Refining a minibinder against a family 3 O-methyltransferase

The target is a family 3 O-methyltransferase from the Microgenomates group, possibly a single domain of the protein.

Target sequence: MKTIISDITNRKDFLKGKRTLEIGYPWLSFGAIMALEGIVNKRLRVLELGSGGTTVFFAKNCKNVKSYETNADWYKKVMQKVRKYRNVEIGLGNYKDILRSVMKEPDRHYDIVLIDSDPRATDRLALANTVISKVKIGGWLIVDNYWNFGMDKFNYPKSDILTFDDIVYSGRGTRLIRILA

Starting design: RERLRRIIRFMEIYFELFLEELEEMFEELESSDDEDDIEELEEEIEEFVETFFREFPKNLRNYLRLFELEEQ

Here is the predicted structure of the unmutated complex.
Amino acid sequence: MKTIISDITNRKDFLKGKRTLEIGYPWLSFGAIMALEGIVNKRLRVLELGSGGTTVFFAKNCKNVKSYETNADWYKKVMQKVRKYRNVEIGLGNYKDILRSVMKEPDRHYDIVLIDSDPRATDRLALANTVISKVKIGGWLIVDNYWNFGMDKFNYPKSDILTFDDIVYSGRGTRLIRILA
Amino acid sequence: RERLRRIIRFMEIYFELFLEELEEMFEELESSDDEDDIEELEEEIEEFVETFFREFPKNLRNYLRLFELEEQ
């Protein structure tokens, strides 16, 4: 698996959040990206709230990825980028559509769940409270900007929490949360 | 032996990022003629260095803890 270091020509743009879809890597704190590279494999099922470079990353490295996106223009861009992958499903819908869809997902089904939806279009805390039951025991919940967008009020279940603050590029932090019960 | 390789990889990546950004900040400092801009840049560089060394051990510890959890 290639790492972000092996693509040195794109690194400056990537770290500033530019061209992350073209590069196909998660725009999360850098420590969290390294941790994810250590977690992912072709047996893992992924649920993603908010599509982007992470969708490409999961498509390449996991069994499948089911993603939900609220922005129609961004959805079209992501769909074009992932059209060559057969293990990707992206649903386009507003917040209520996505919430309803997530509620229907099977309990304890996903190895990885990412919460990275647009905070202006969705309630991340409500989505997190809904999706947490869909994560397998031993699976991972990933929360970007864990102190913001209402997520500071999230009541974590029994879990192991790995926090990766963006010490080099300030203002970003990601938690990888392994569900124990 | 595997733990040492993970430490080295994490350090290589993080220090490469750190040094690249620091080098850019020094280039900006060297190209500045305005004494107020120079002082401001020096303070930014100091804070950047302090932040890196404060947070790096925490990030490394969590990275290594990941593999401990995977072994359980």

The 72-residue binder rests on the target with two helices. The first lays Phe10, Ile13, Tyr14 and Leu17 against a hydrophobic patch around target Phe30 and Met34. The second follows the target from Asp160 to Val168 and also reaches its Ala35 and Ile39. All structures and effects described here are computed, not measured in experiments. Each mutant is compared with the template, the best design up to that point.

1. F52W + L69K. Binder Phe52 touches target Val168, while Leu69 lies against target Asp160, Leu162 and Arg178. Predicted binding is weaker, and the model cannot place the mutant reliably. A lysine may be unwelcome beside the target's leucine and arginine, or the tryptophan may be too bulky.

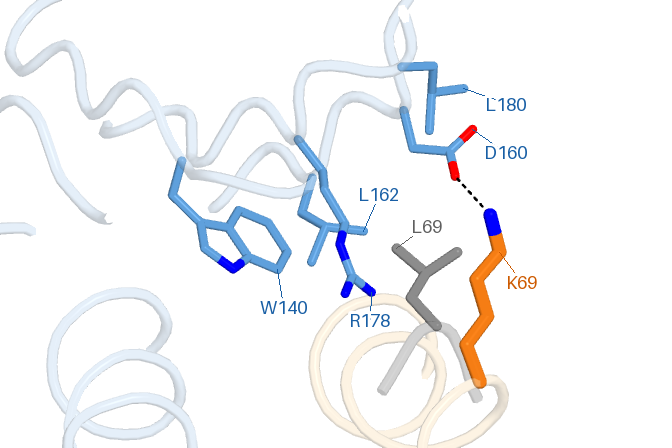
L69K near target Asp160, Leu162 and Arg178, with the old side chain gray, the new one orange and target residues blue. The close-ups each come from a single predicted structure, whose polar contacts are dashed; the description keeps to bonds found in a majority of the models.

2. I13M + E20A. Binder Ile13 sits among target Ile5, Phe30 and Met34, and Glu20 forms a salt bridge with target Arg11. Predicted binding is essentially unchanged, so the template stays. Methionine reaches the same hydrophobic partners, while alanine makes no lasting contact, which suggests that the salt bridge is dispensable.

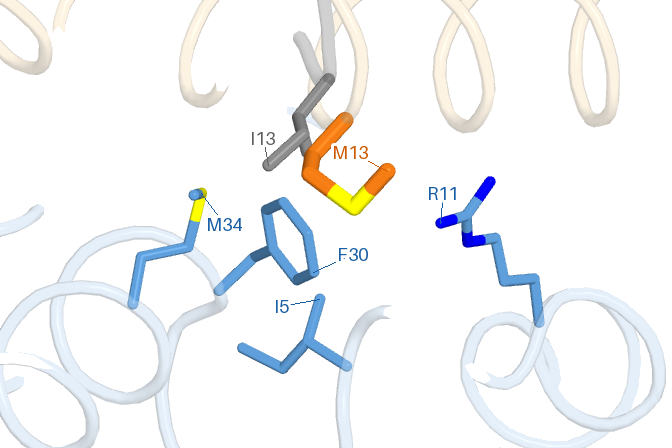
I13M beside target Ile5, Phe30 and Met34.

3. N59F + N62W. Both binder asparagines touch target Phe164 and hydrogen-bond to the target backbone, Asn59 at Asp165 and Asn62 at Thr163. Predicted binding is much weaker, with no dependable binding geometry. Two large aromatic groups probably crowd a stretch where small polar side chains fitted.

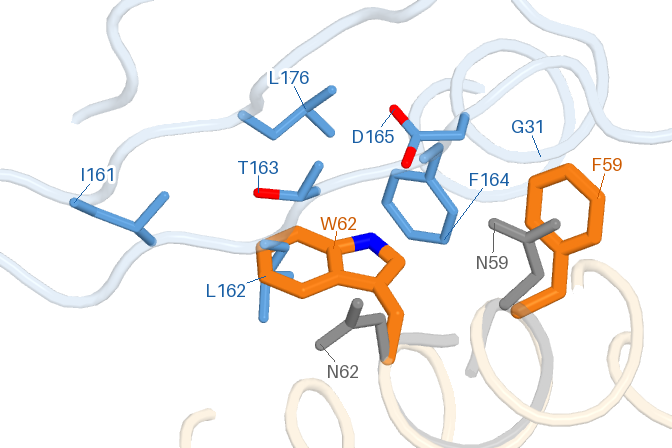
N59F + N62W, overlaid on the template's pose, along target Leu162 to Asp165.

4. F10V + F48K. Binder Phe10 rests on target Met34, and Phe48 on target Val168. The pair greatly reduces predicted binding and leaves the binder's placement uncertain. Removing hydrophobic surface from both helices is a plausible cause, though either replacement could dominate.

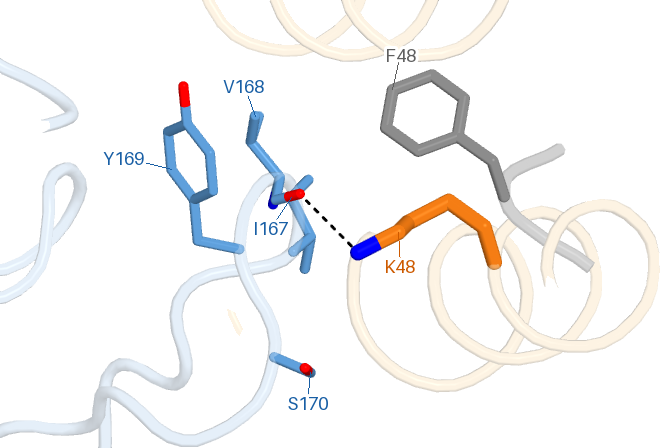
F48K near target Ile167, Val168 and Tyr169.

5. I13V + E70M. Binder Ile13 meets target Ile5, Phe30 and Met34, whereas Glu70 only grazes target Ile39 and Arg178. Predicted binding is stronger, and this mutant becomes the template. Val13 keeps the same partners, and Met70 settles against target Ile39. A nonpolar side chain should suit that isoleucine better than a carboxylate, but the two effects cannot be separated.

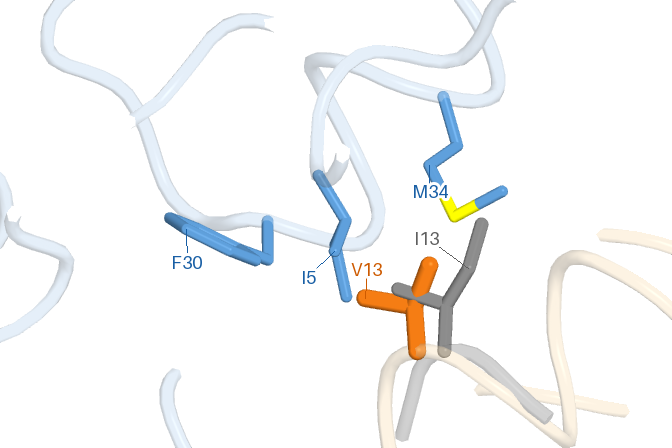
I13V among target Ile5, Phe30 and Met34.

6. E20K + N62M. In this template binder Glu20 has no stable partner, and Asn62 lies along target Leu162 to Phe164, bonding to the Thr163 backbone. Predicted binding is about the same, and neither replacement is kept. Met62 retains the packing without the hydrogen bond, and Lys20 bonds to the backbone of target Thr9. Salt bridges shift along the first helix, so gains and losses may cancel.

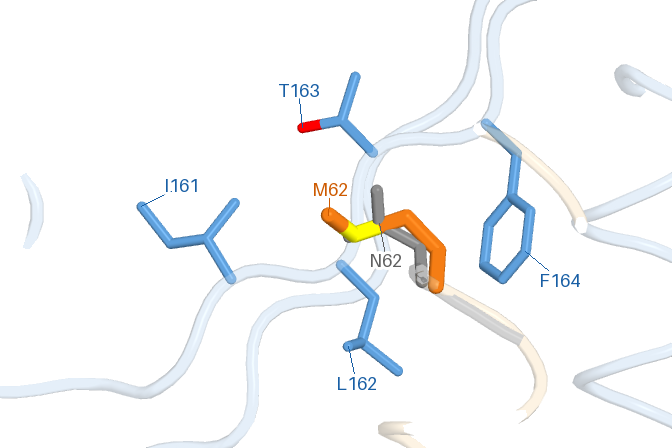
N62M alongside target Leu162, Thr163 and Phe164.

7. E20K + L69I. Binder Glu20 again starts without a firm contact, while Leu69 touches target Asp160 and Leu162 and bonds through its backbone to target Arg178. Predicted binding is unchanged, leaving the template in place. Lys20 just brushes target Ile8. Ile69 preserves the leucine's contacts and also reaches target Trp140, so either aliphatic shape seems to fit.

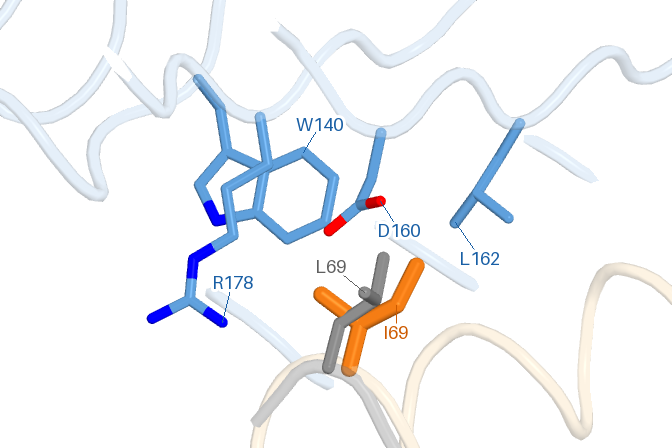
L69I with target Trp140, Asp160, Leu162 and Arg178.

8. F52M + Y63Q. Binder Phe52 now lacks a consistent contact, and Tyr63 covers target Met34 and Ala35. Here predicted binding is reduced. Met52 finds target Ile167, but Gln63 trades the ring's packing for a hydrogen bond to the backbone of target Gly31, a bond that binder Tyr14 loses. The new polar contact may be poor compensation for the ring.

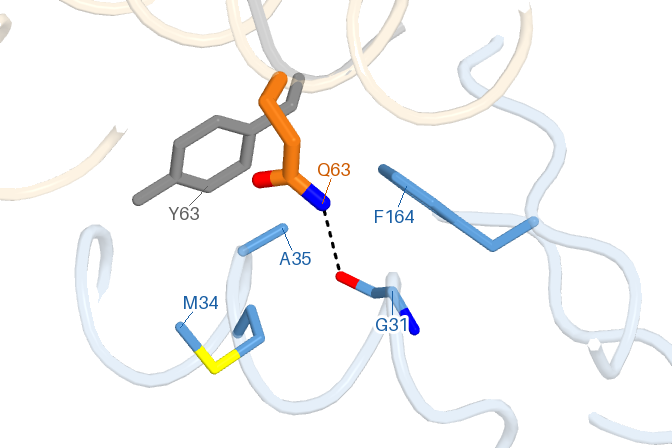
Y63Q near target Gly31, Met34 and Ala35.

9. Y14M + L17I. Binder Tyr14 touches target Phe30 and bonds to the Gly31 backbone, while Leu17 lies against target Arg11 and Phe30. Together they improve predicted binding, and both enter the template. Met14 spans target Phe30 and Ile167, Ile17 stays on Phe30, and binder Glu21 now reaches target Val168. A better hydrophobic fit may outweigh the lost hydrogen bond.

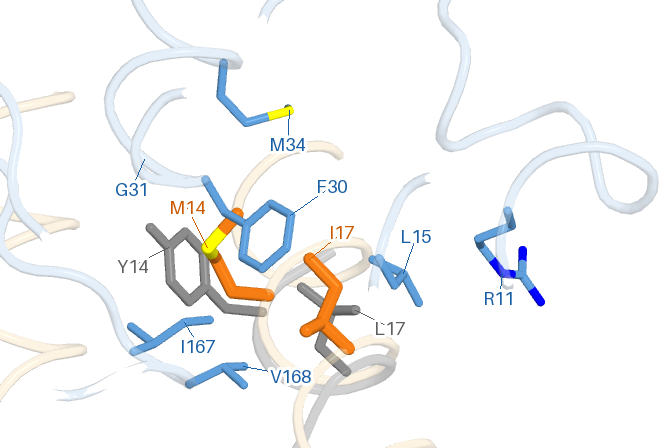
Y14M + L17I around target Phe30, Met34 and Ile167.

10. N59I + M70F. Binder Asn59 touches target Phe164 and bonds to the Asp165 backbone, and Met70 rests on target Ile39. Predicted binding is far weaker. Ile59 contacts target Phe164, Asp165 and Ile167 but cannot make the hydrogen bond, while Phe70 covers target Gly38 and Ile39. Both mutants lacking Asn59 fare badly, which hints that its bond matters, although each carries a second replacement.

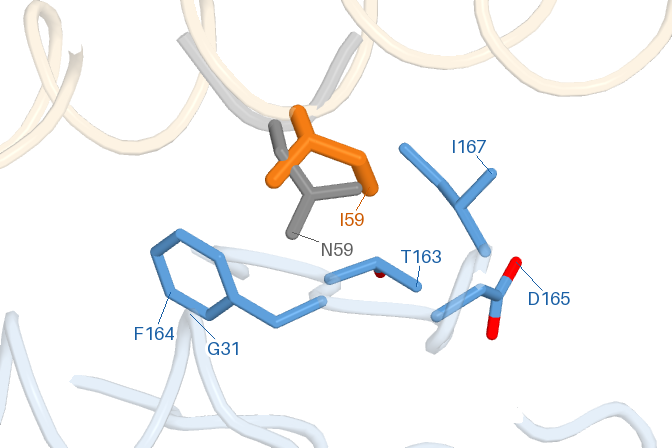
N59I beside target Phe164, Asp165 and Ile167.

11. R6Q + F56L. Binder Arg6 and Phe56 make only glancing contact with target Gly38 and Ile167, respectively. Predicted binding stays level, and the template is retained. Gln6 has no persistent partner and Leu56 remains marginal, as might be expected at the rim of an interface.

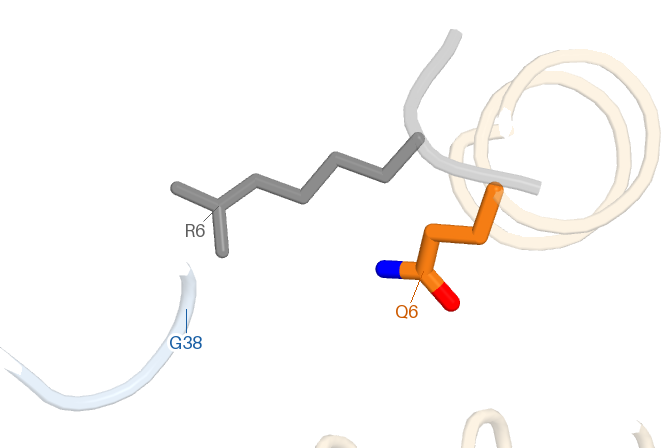
R6Q near target Gly38.

12. E20K + N62D. In the current template binder Glu20 pairs with target Arg11, and Asn62 bonds to the backbone of target Thr163. Predicted binding is again unchanged, so neither is adopted. Lys20 only skims target Thr9. Asp62, similar in shape to asparagine, keeps the bond and the packing on target Leu162 and Phe164, although binder Arg65 loses its salt bridge to target Asp160.

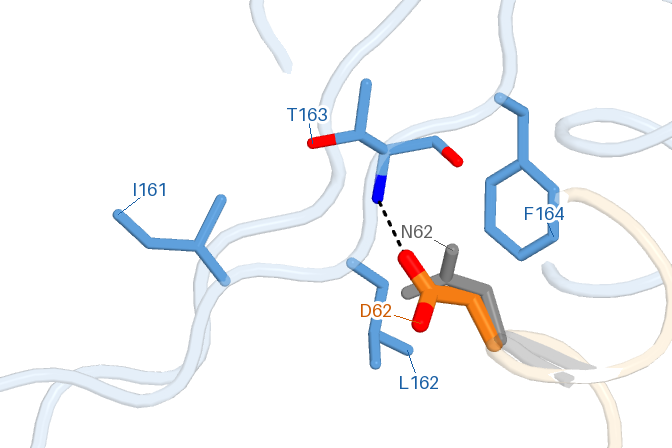
N62D next to target Leu162, Thr163 and Phe164.

13. E55D + L66F. Binder Glu55 touches target Ile167 and lies near the like-charged Asp165, while Leu66 nestles among target Ala35, Ile39, Trp140 and Leu162. The result is weaker predicted binding. The shorter Asp55 hardly reaches the target, and Phe66 gains target Gly38 but loses Trp140. Lost packing at 55 or an ill-fitting ring at 66 could be responsible.

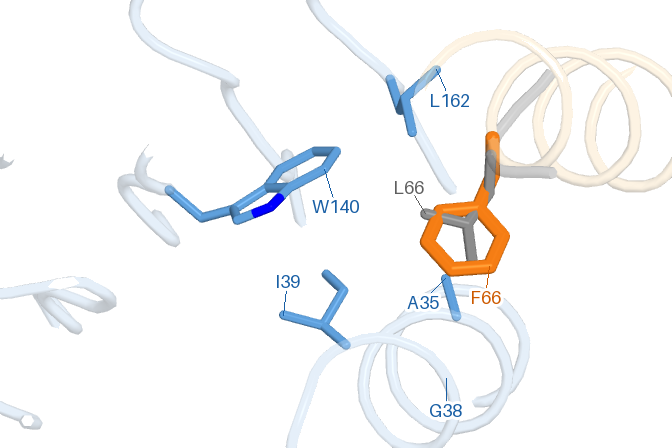
L66F among target Ala35, Ile39, Trp140 and Leu162.

14. R6Q + Y63F. Binder Arg6 grazes target Gly38, and Tyr63 lies over target Met34 and Ala35. Predicted binding is reduced. Gln6 makes no lasting contact, and Phe63 keeps both partners. Since R6Q appeared harmless in mutant 11, suspicion falls on the missing tyrosine hydroxyl, but the contacts do not show why it would matter.

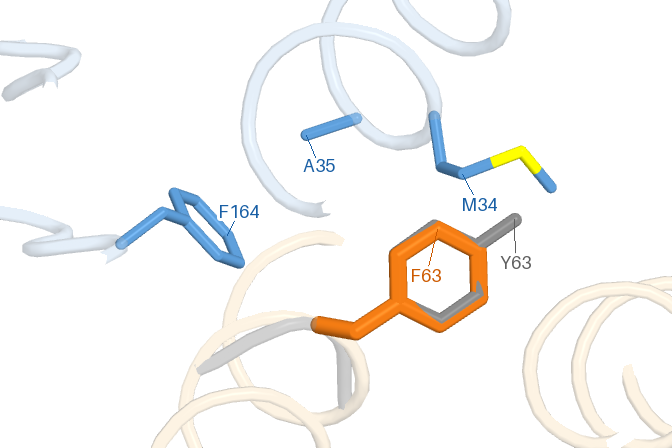
Y63F with target Met34, Ala35 and Phe164.

15. L66F + M70S. Binder Leu66 occupies the site formed by target Ala35, Ile39, Trp140 and Leu162, with Met70 also on Ile39. This mutant's predicted binding is much weaker. Phe66 keeps all those partners, so lost contacts at that position are not the explanation. Ser70 leaves target Ile39 and scarcely reaches Arg178. The drop exceeds that of mutant 13, which also carries L66F, suggesting that Met70 contributes useful packing.

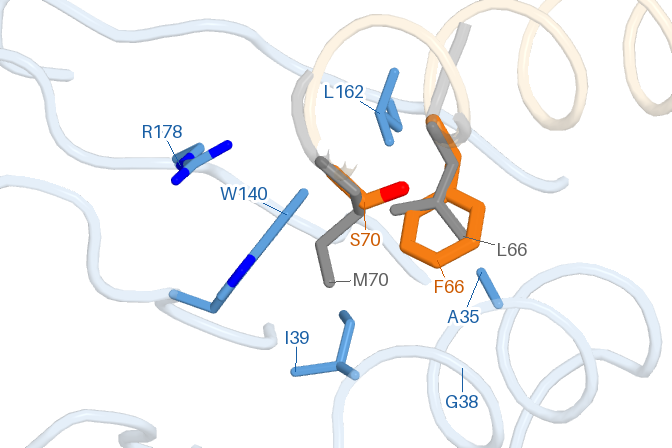
L66F + M70S around target Ala35, Ile39, Trp140 and Arg178.

16. E20K + E21K. Binder Glu20 forms a salt bridge with target Arg11, and Glu21 forms one with target Lys16 while touching Val168. Predicted binding is improved, and the mutant becomes the template. Both bridges disappear, but Lys20 lies on target Thr9 and hydrogen-bonds to Asn10, Lys21 stays on target Val168, and binder Glu16 bonds to target Thr9. The first helix may sit better against this loop. Earlier mutants with E20K were neutral, so the gain may need E21K or the combination.

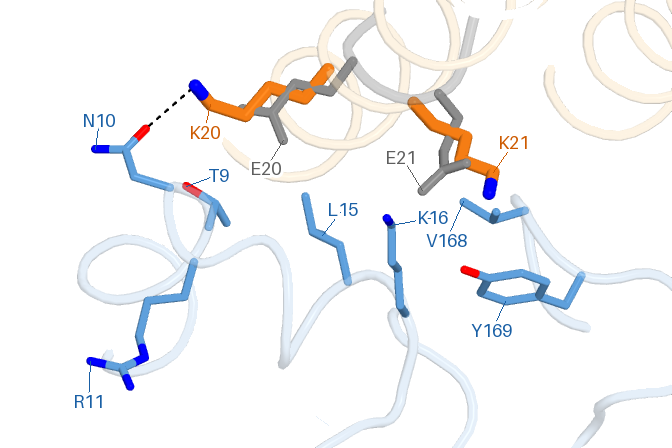
E20K + E21K near target Thr9, Asn10, Arg11, Lys16 and Val168.

Mutant 16 is the best design overall. It carries I13V + Y14M + L17I + E20K + E21K + E70M, its interface is modelled with confidence, and its predicted binding is much stronger than that of the starting design.

Final design: RERLRRIIRFMEVMFEIFLKKLEEMFEELESSDDEDDIEELEEEIEEFVETFFREFPKNLRNYLRLFELMEQ

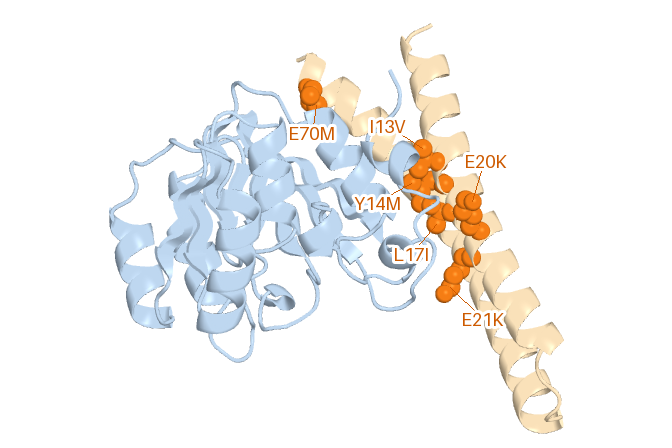
The final complex, with the target pale blue, the binder pale orange and side chains that differ from the start as orange spheres.

The predictions favor a binder with two well-fitted hydrophobic contact areas. On its first helix, Phe10, Val13, Met14 and Ile17 cover target Ile5, Phe30 and Met34. On its second, Tyr63, Leu66, an aliphatic residue at 69 and Met70 cover target Met34, Ala35, Ile39 and Leu162, while Phe48 and Phe52 meet target Val168 and Ile167. Along the target's exposed backbone, the models prefer asparagine at binder position 59 and accept asparagine, aspartate or methionine at 62. Lysines at binder positions 20 and 21 are favored together over glutamates, despite the lost salt bridges.

Because replacements came in pairs, the warnings are provisional. The predictions argue against large aromatics at binder positions 59, 62 and 66, lysine at 48 or 69, a smaller side chain at 10, serine or phenylalanine at 70, and giving up Asn59 or Tyr63.